# Mutating a minibinder against a Flavobacteriia membrane-binding protein

The target is a membrane-binding protein from Flavobacteriia.

Target sequence: MKALMTICGLLFLSFGFAQEVKPTAEEIAPDTYRVKYYHDNGKVMHEGNYVDGKSNGLWKSYDENGGLIAEGSFKDGKKAGLWNFYKGNEVSSVSYEDNTIAEVKKFYTNNLAVK

Starting binder: MSKLEEILKEMEEADKIYKELAALQKSGNREEFIEKLKSYGLDWGLFFAMTESVEVEIEEYLAKQ

A model of the two together, with the target as the first chain:
């Protein structure tokens, strides 16, 4: 009984109980925080920086399997520059100017469907 | 309350909202998802990259071309 519970306890910790995985923040400079959000399975969901309480610089988002689904930059909490969004084999490349879409292009990463 | 504690509190609130939206997305009810998304404010330093929210932005952009 006790030995079985000990082994099961270690196994549950190793497989991570149905975890409430709270987001984390680490101050890396004054008013600048490296932040991570997690899926319920413990894999990173979103990661990037907050500067003065706003998203700033490069941000990435991932699905529950660790696959990249989005990346791009923020400036003062607004999307800026080139963003890429991934859905299956489709890539949507979106250029933002001050949080406004300036251009959209779509590409496919698996050319087998393009025949 | 320290600055770090304030940020973590705001992040925990954002985390709940994101997971609620993800559940709506999985349910397949696009209208409810879009309506809930808009209720939280779509101009969001907080919500970085839900694929369907960007599809709404793209659709609205293309409709105005």
């Amino acid at each position: 009984m006790k030995a079985l519970m000990t082994i099961c306890g270690l196994l549950f910790l190793s497989f991570g109980f149905a975890q409430e995985v709270k987001p984390t923040a680490e101050e890396i400079a004054p008013d600048t925080y490296r932040v991570k959000y997690y899926h319920d399975n413990g894999k990173v969901m979103h990661e990037g920086n907050y500067v003065d309480g706003k998203s700033n610089g490069l941000w990435k988002s991932y699905d529950e399997n660790g696959g990249l689904i989005a990346e791009g930059s923020f400036k003062d909490g607004k999307k800026a520059g080139l963003w890429n969004f991934y859905k299956g084999n489709e890539v949507s490349s979106v250029s933002y100017e001050d949080n406004t879409i300036a251009e959209v292009k779509k590409f496919y990463t698996n050319n087998l469907a393009v025949k | 309350m320290s600055k770090l504690e304030e940020i973590l509190k705001e992040m925990e609130e954002a985390d709940k909202i994101y997971k609620e939206l993800a559940a709506l997305q999985k349910s397949g009810n696009r209208e409810e998802f879009i309506e809930k998304l808009k209720s939280y404010g779509l101009d969001w330093g907080l919500f970085f990259a839900m694929t369907e929210s960007v599809e709404v932005e793209i659709e609205e952009y293309l409709a105005k071309q």

All structures and effects on binding here are computed, not measured, and reflect how a prediction model judges the interface.

## Helix 3 and the middle of helix 1

The first variant is G45->S/L46->I/F48->S, in binder helix 3. The G45 backbone hydrogen-bonds to target S55, L46 grazes target Y50 and S55, and F48 rests against target H46. With these mutations, the binder likely ranks alongside the start, which remains the working design. Neither serine holds a contact, and I46 only brushes target W59 and F74, so these positions may contribute little at this stage.

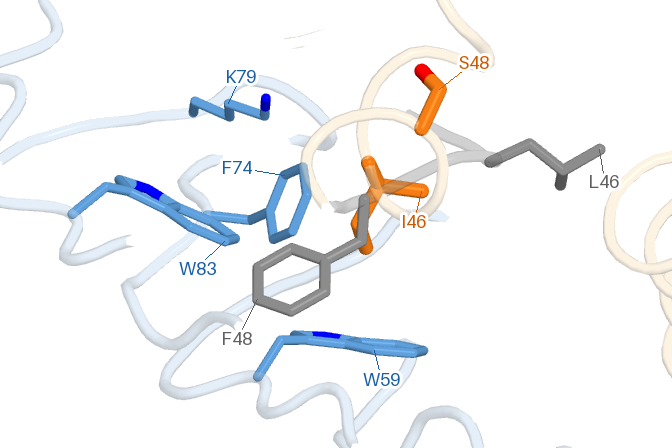
L46->I and F48->S near target W59, F74 and W83, with the old binder overlaid on the new pose (old side chains gray, new orange, target blue). Throughout, dashed lines are the polar contacts of just the one model drawn; the text follows the consensus of the predictions, so the two can differ.

M11->A/A14->Q/Y18->F changes helix 1, where M11 lies across target P23, V35, Y37 and Y50, A14 meets Y37, and Y18 leans on target M45 and H46. When these are applied, binding should stay about the same, and they are not kept. A11 retains only target P23 and Y37, while Q14 hydrogen-bonds to target Y37 and Y50, and F18 adds contact with Y37. Gains and losses may cancel.

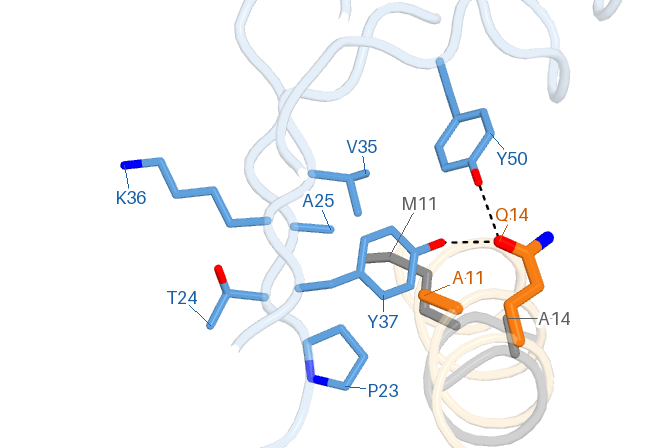
M11->A and A14->Q with target P23, V35, Y37 and Y50.

K19->V/E57->W replaces two charged residues. Binder K19 pairs with target D40 and bonds to the Y38 backbone, while E57 pairs with target K79 and bonds to Y96. This variant is predicted to bind far less tightly than the working design. Neither replacement finds a lasting partner, and the pose shifts. The polar links may help align the binder, though their separate roles are unresolved.

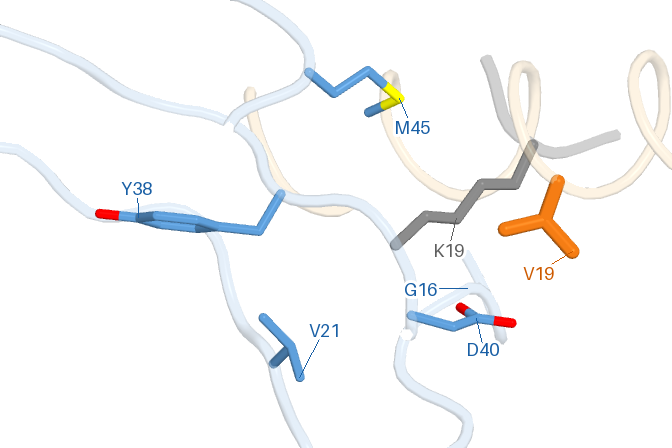
K19->V with target V21, Y38, D40 and M45.

L46->I/M50->L alters binder L46, which skims target Y50 and S55, and M50, a loop residue with no stable target contact. Here's what the pair does: it raises predicted affinity, and becomes the working design. Neither new side chain steadily engages the target, so direct contacts don't explain the gain. It may be indirect, as binder K19 now reaches target M45 and binder E52 pairs with target K87.

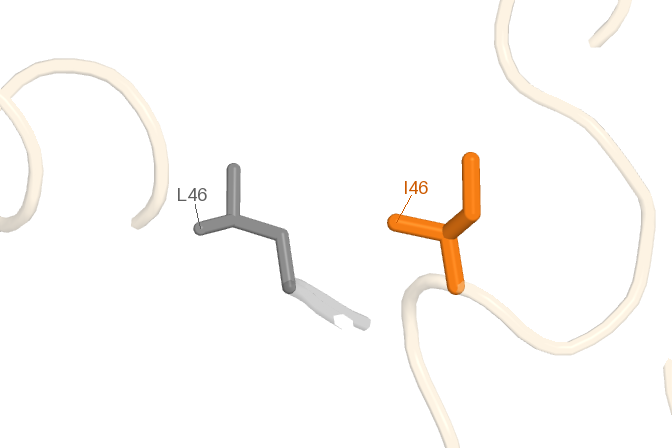
L46->I with the old binder overlaid on the new pose and no target residue near enough to draw.

## Around target Y33 and Y50

In I7->L/A14->Q/G45->P, binder I7 starts against target Y33, A14 only grazes target Y37, and G45 now has no regular partner. With this set, the binder likely ranks above the working design, and all three mutations carry forward. L7 touches target Y33 and Y50, Q14 hydrogen-bonds to target Y37 and Y50, and P45 sits against target Y50 and S55. Their convergence on Y50 plausibly helps, since tyrosine offers both a ring for nonpolar contact and a hydroxyl for hydrogen bonding.

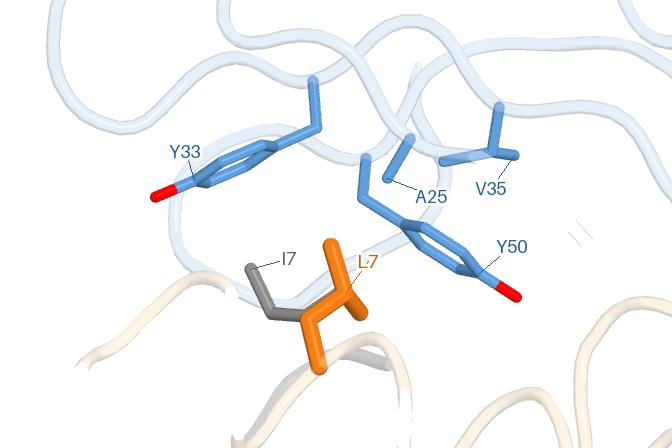
I7->L with target A25, Y33, V35 and Y50.

Next comes L4->A/L7->A/P45->Q. Binder L4 covers target A25 and Y33, L7 spans Y33 and Y50, and P45 meets Y50 and S55. Once these go in, binding should weaken sharply. Q45 hydrogen-bonds to target S55, but the alanines make little or no contact and binder Q14 loses its tyrosine bonds. Alanine is probably too short to support this end of helix 1.

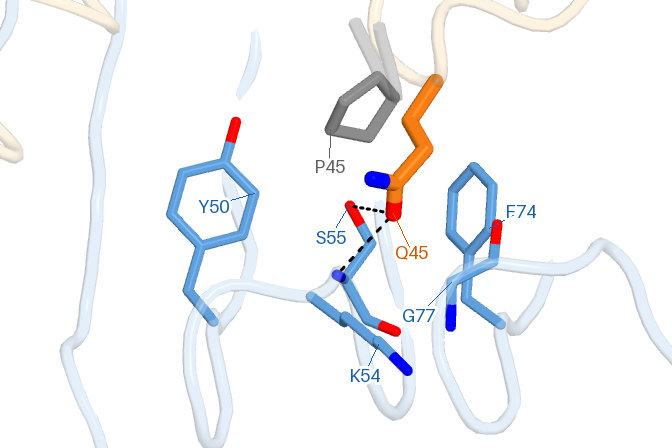
P45->Q with target Y50, S55, F74 and G77.

L4->M/D15->K/E55->R replaces binder L4 (on target A25 and Y33), D15 (on target P23 and Y37, near E20) and E55 (paired with target K106, near E90). The variant is expected to bind less tightly than the working design. M4 keeps the leucine's contacts. K15 bonds to target D40 and the V21 and Y38 backbones, while binder K19 loses its Y38 bond, suggesting competition. R55 may also be repelled by nearby target K87.

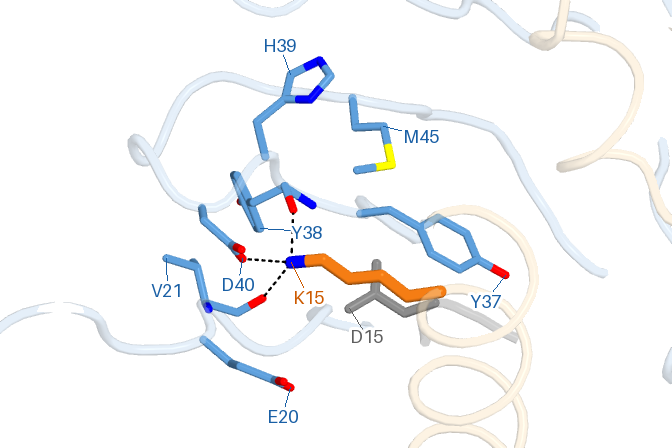
D15->K with target E20, V21, Y38 and D40.

L7->M/D43->L/A49->Y involves binder L7, on target Y33 and Y50, and two marginal contacts: D43 near target N99, and A49 near target H46, S61 and I69. The modelled effect is a large drop in affinity. M7 keeps both tyrosines, L43 has no steady partner, and Y49 just brushes target A70. Binder P45, I46 and F48 each lose contact, so the bulky tyrosine may be unseating helix 3.

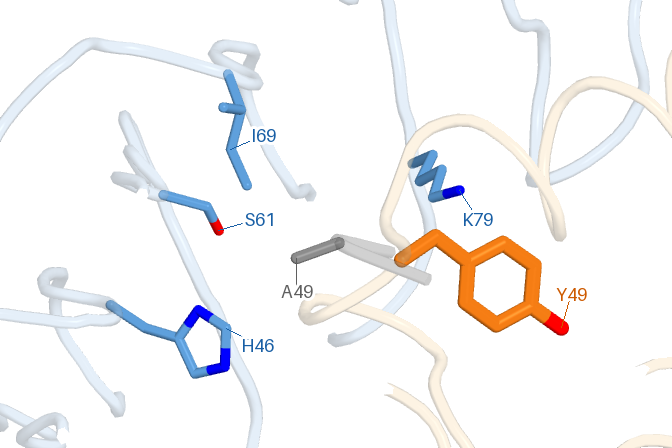
A49->Y with target H46, S61, I69 and K79.

L7->F/E55->D changes the same leucine on target Y33 and Y50, plus the glutamate paired with target K106. With both, the binder likely ranks below the working design. F7 adds target A25 and V35, and D55 switches to target K87, but binder M11 loses target Y50 and binder E12 loses target P23. The ring may be gaining contacts at its neighbours' expense.

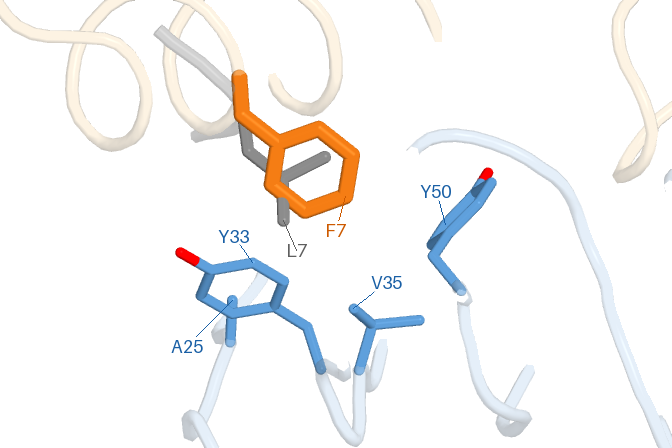
L7->F with target A25, Y33, V35 and Y50.

## The patches around target W83 and Y37

Before F48->K/E55->K/E57->D, binder F48 lies among target W59, K60, S61, A70, F74 and W83. E55 pairs with target K106, and E57 bonds to target Y96 and touches I101. When the mutations are applied, binding should weaken greatly. K48 only grazes target K79, K55 has no partner, and D57 keeps just target I101. Added positive charge probably suits this aromatic, lysine-lined surface poorly.

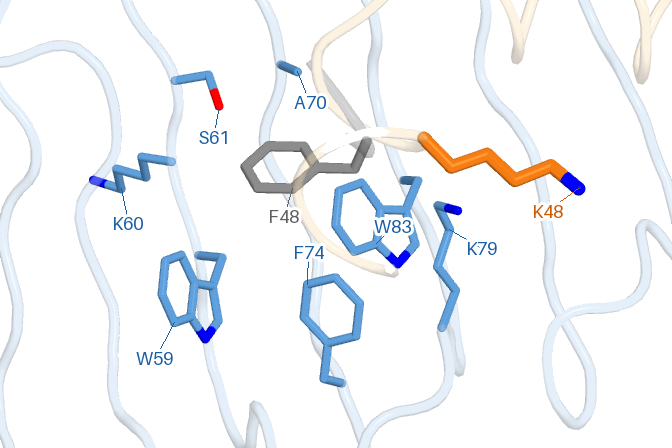
F48->K with target W59, F74, K79 and W83.

M11->I/E12->M/P45->L replaces binder M11 (on target P23, V35, Y37 and Y50), E12 (on target K22 and P23) and P45 (on target Y50 and S55). This variant is computed to bind less tightly than the working design. I11 and M12 keep the same partners, whereas L45 makes no lasting contact. That points toward the lost proline, though the mutation isn't isolated.

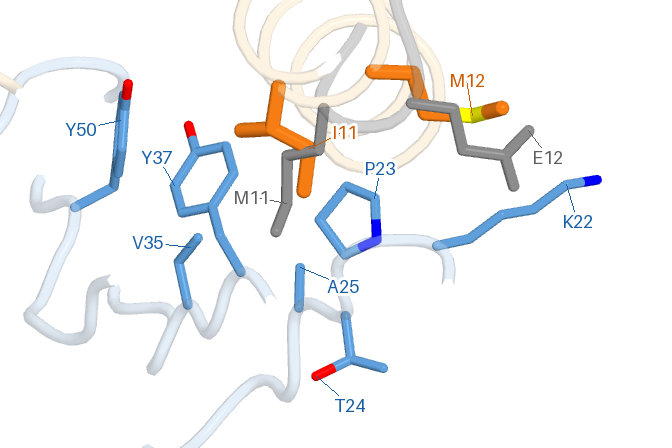
M11->I and E12->M with target K22, P23, V35, Y37 and Y50.

K3->L/M11->W changes binder K3, which pairs with target D31, and the methionine spanning target P23, V35, Y37 and Y50. Here's what that does: it lowers predicted affinity by a lot. L3 loses the salt bridge. W11 adds target A25 and Y33, but binder L7 loses target Y50 and Q14 loses its bond to target Y37. Crowding, the missing charge, or both could be responsible.

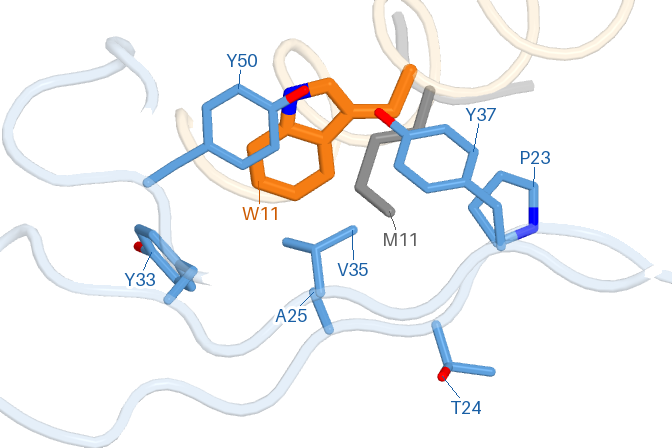
M11->W with target P23, A25, Y33, V35, Y37 and Y50.

L7->A/Q14->Y swaps the leucine on target Y33 and Y50 and the glutamine bonded to target Y37 and Y50. With this pair, the binder likely ranks far below the working design. A7 falls out of contact. Y14 lies against target Y37 and H46 without the hydrogen bonds, and binder P45 and I46 lose contacts too. The fit of helices 1 and 3 seems interdependent here.

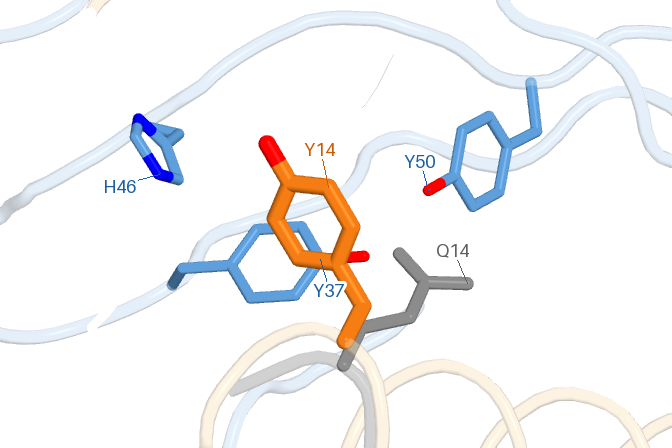
Q14->Y with target Y37, H46 and Y50.

In Q14->M/K26->V/F48->V, the outgoing residues bond to target Y37 and Y50, pair with target E64, and occupy the target W83 patch, respectively. When all three change, binding should weaken. M14 touches target Y37 without hydrogen bonding, V26 has no partner, and V48 reaches only target F74 and W83. Each gives something up, so the cost may be shared.

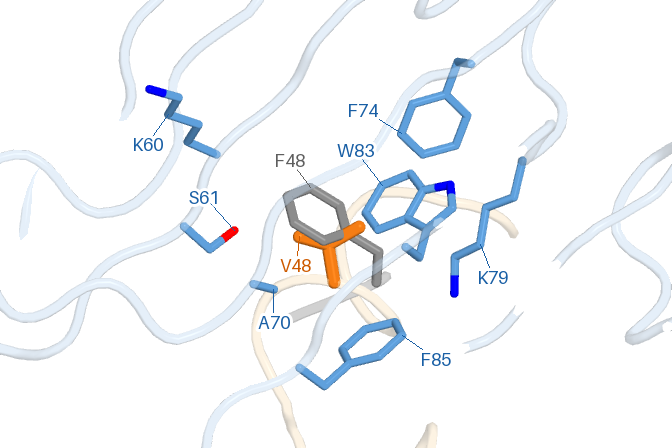
F48->V with target K60, S61, A70, F74 and W83.

Q14->W/I58->L exchanges the glutamine bonded to target Y37 and Y50, and a helix 4 isoleucine resting on target V94 and V104. The variant is predicted to bind much less tightly than the working design. W14 touches both tyrosines but hydrogen-bonds to neither, and L58 keeps only target V104. Bulk seems a poor substitute for the amide, and side-chain branching may matter at 58.

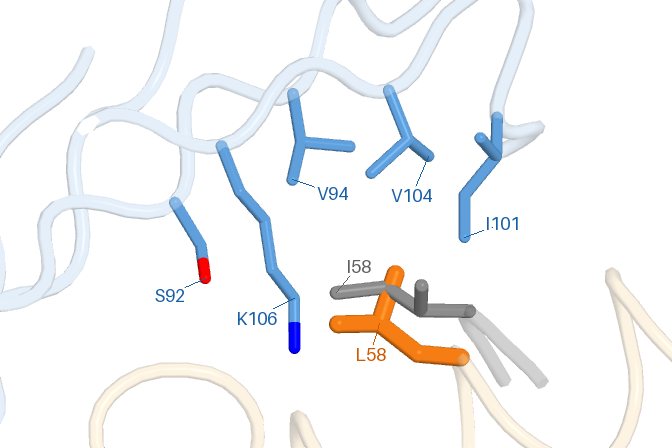
I58->L with target V94, I101 and V104.

M11->L/I46->F/F48->E replaces binder M11 (on target P23, V35, Y37 and Y50), I46 (on target Y37 and H46) and F48 (in the target W83 patch). The expected result is a steep fall in affinity. L11 keeps its partners, while F46 loses target H46. E48 pairs with target K79 but also lies against W83 and F85, where shielding a charge from water may cost more than the salt bridge returns.

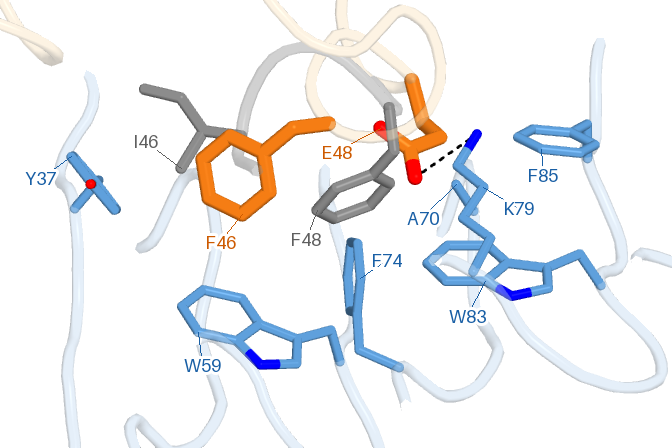
F48->E and I46->F with target Y37, K79, W83 and F85.

L4->K/F48->M changes the leucine on target A25 and Y33, and the phenylalanine among target W59, K60, S61, A70, F74 and W83. With these two, the binder likely ranks above the working design, and replaces it. K4 still touches target Y33. M48 settles against target K79, W83, F85 and Y96, while binder P45 picks up target W59. A flexible, uncharged chain may fit these aromatics well, though either mutation could supply the gain.

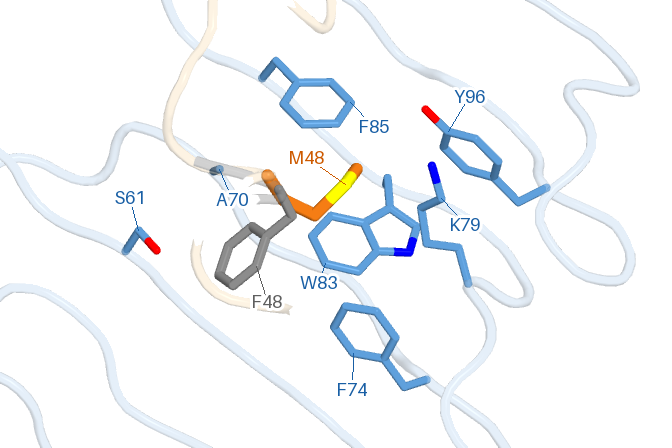
F48->M with target K79, W83, F85 and Y96.

## The whole interface

That variant is the best overall and is predicted to bind far better than the start, with a confidently modelled interface. It carries L4->K/I7->L/A14->Q/G45->P/L46->I/F48->M/M50->L.

Final binder: MSKKEELLKEMEEQDKIYKELAALQKSGNREEFIEKLKSYGLDWPIFMALTESVEVEIEEYLAKQ

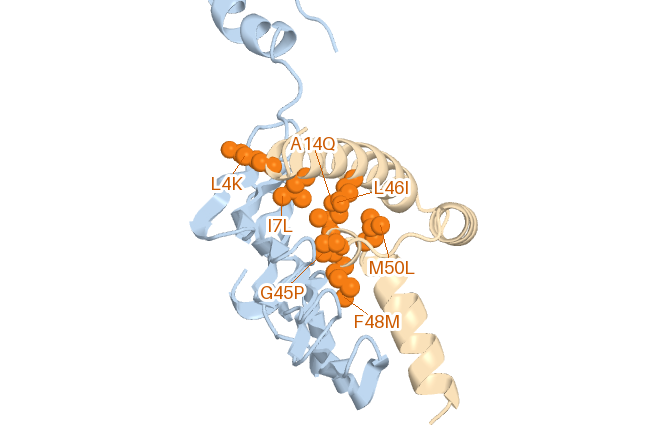
The final complex, with the target pale blue, the binder pale orange and side chains that differ from the start as orange spheres.

Every variant combines mutations, so preferences at single positions are inferences. Around target Y33, Y37 and Y50, the predictions favor medium-sized nonpolar side chains at binder 7, 11 and 46, a hydrogen-bonding glutamine at 14, and proline at 45. Near target W83, they favor a sizeable uncharged residue at binder 48, either methionine or phenylalanine. Binder V54, I58 and Y61 extend the nonpolar contact over target F85, V94, I101 and V104, though 54 and 61 are never varied.

The predictions also favor keeping binder K3, K19, E55 and E57 opposite target D31, D40, K106 and K79, respectively. They disfavor combinations with alanine at binder 7, a charge at 48, a positive residue at 55, or aromatic rings at 7, 11, 14, 46 or 49. Some of those rings add contacts of their own, but other binder residues lose theirs.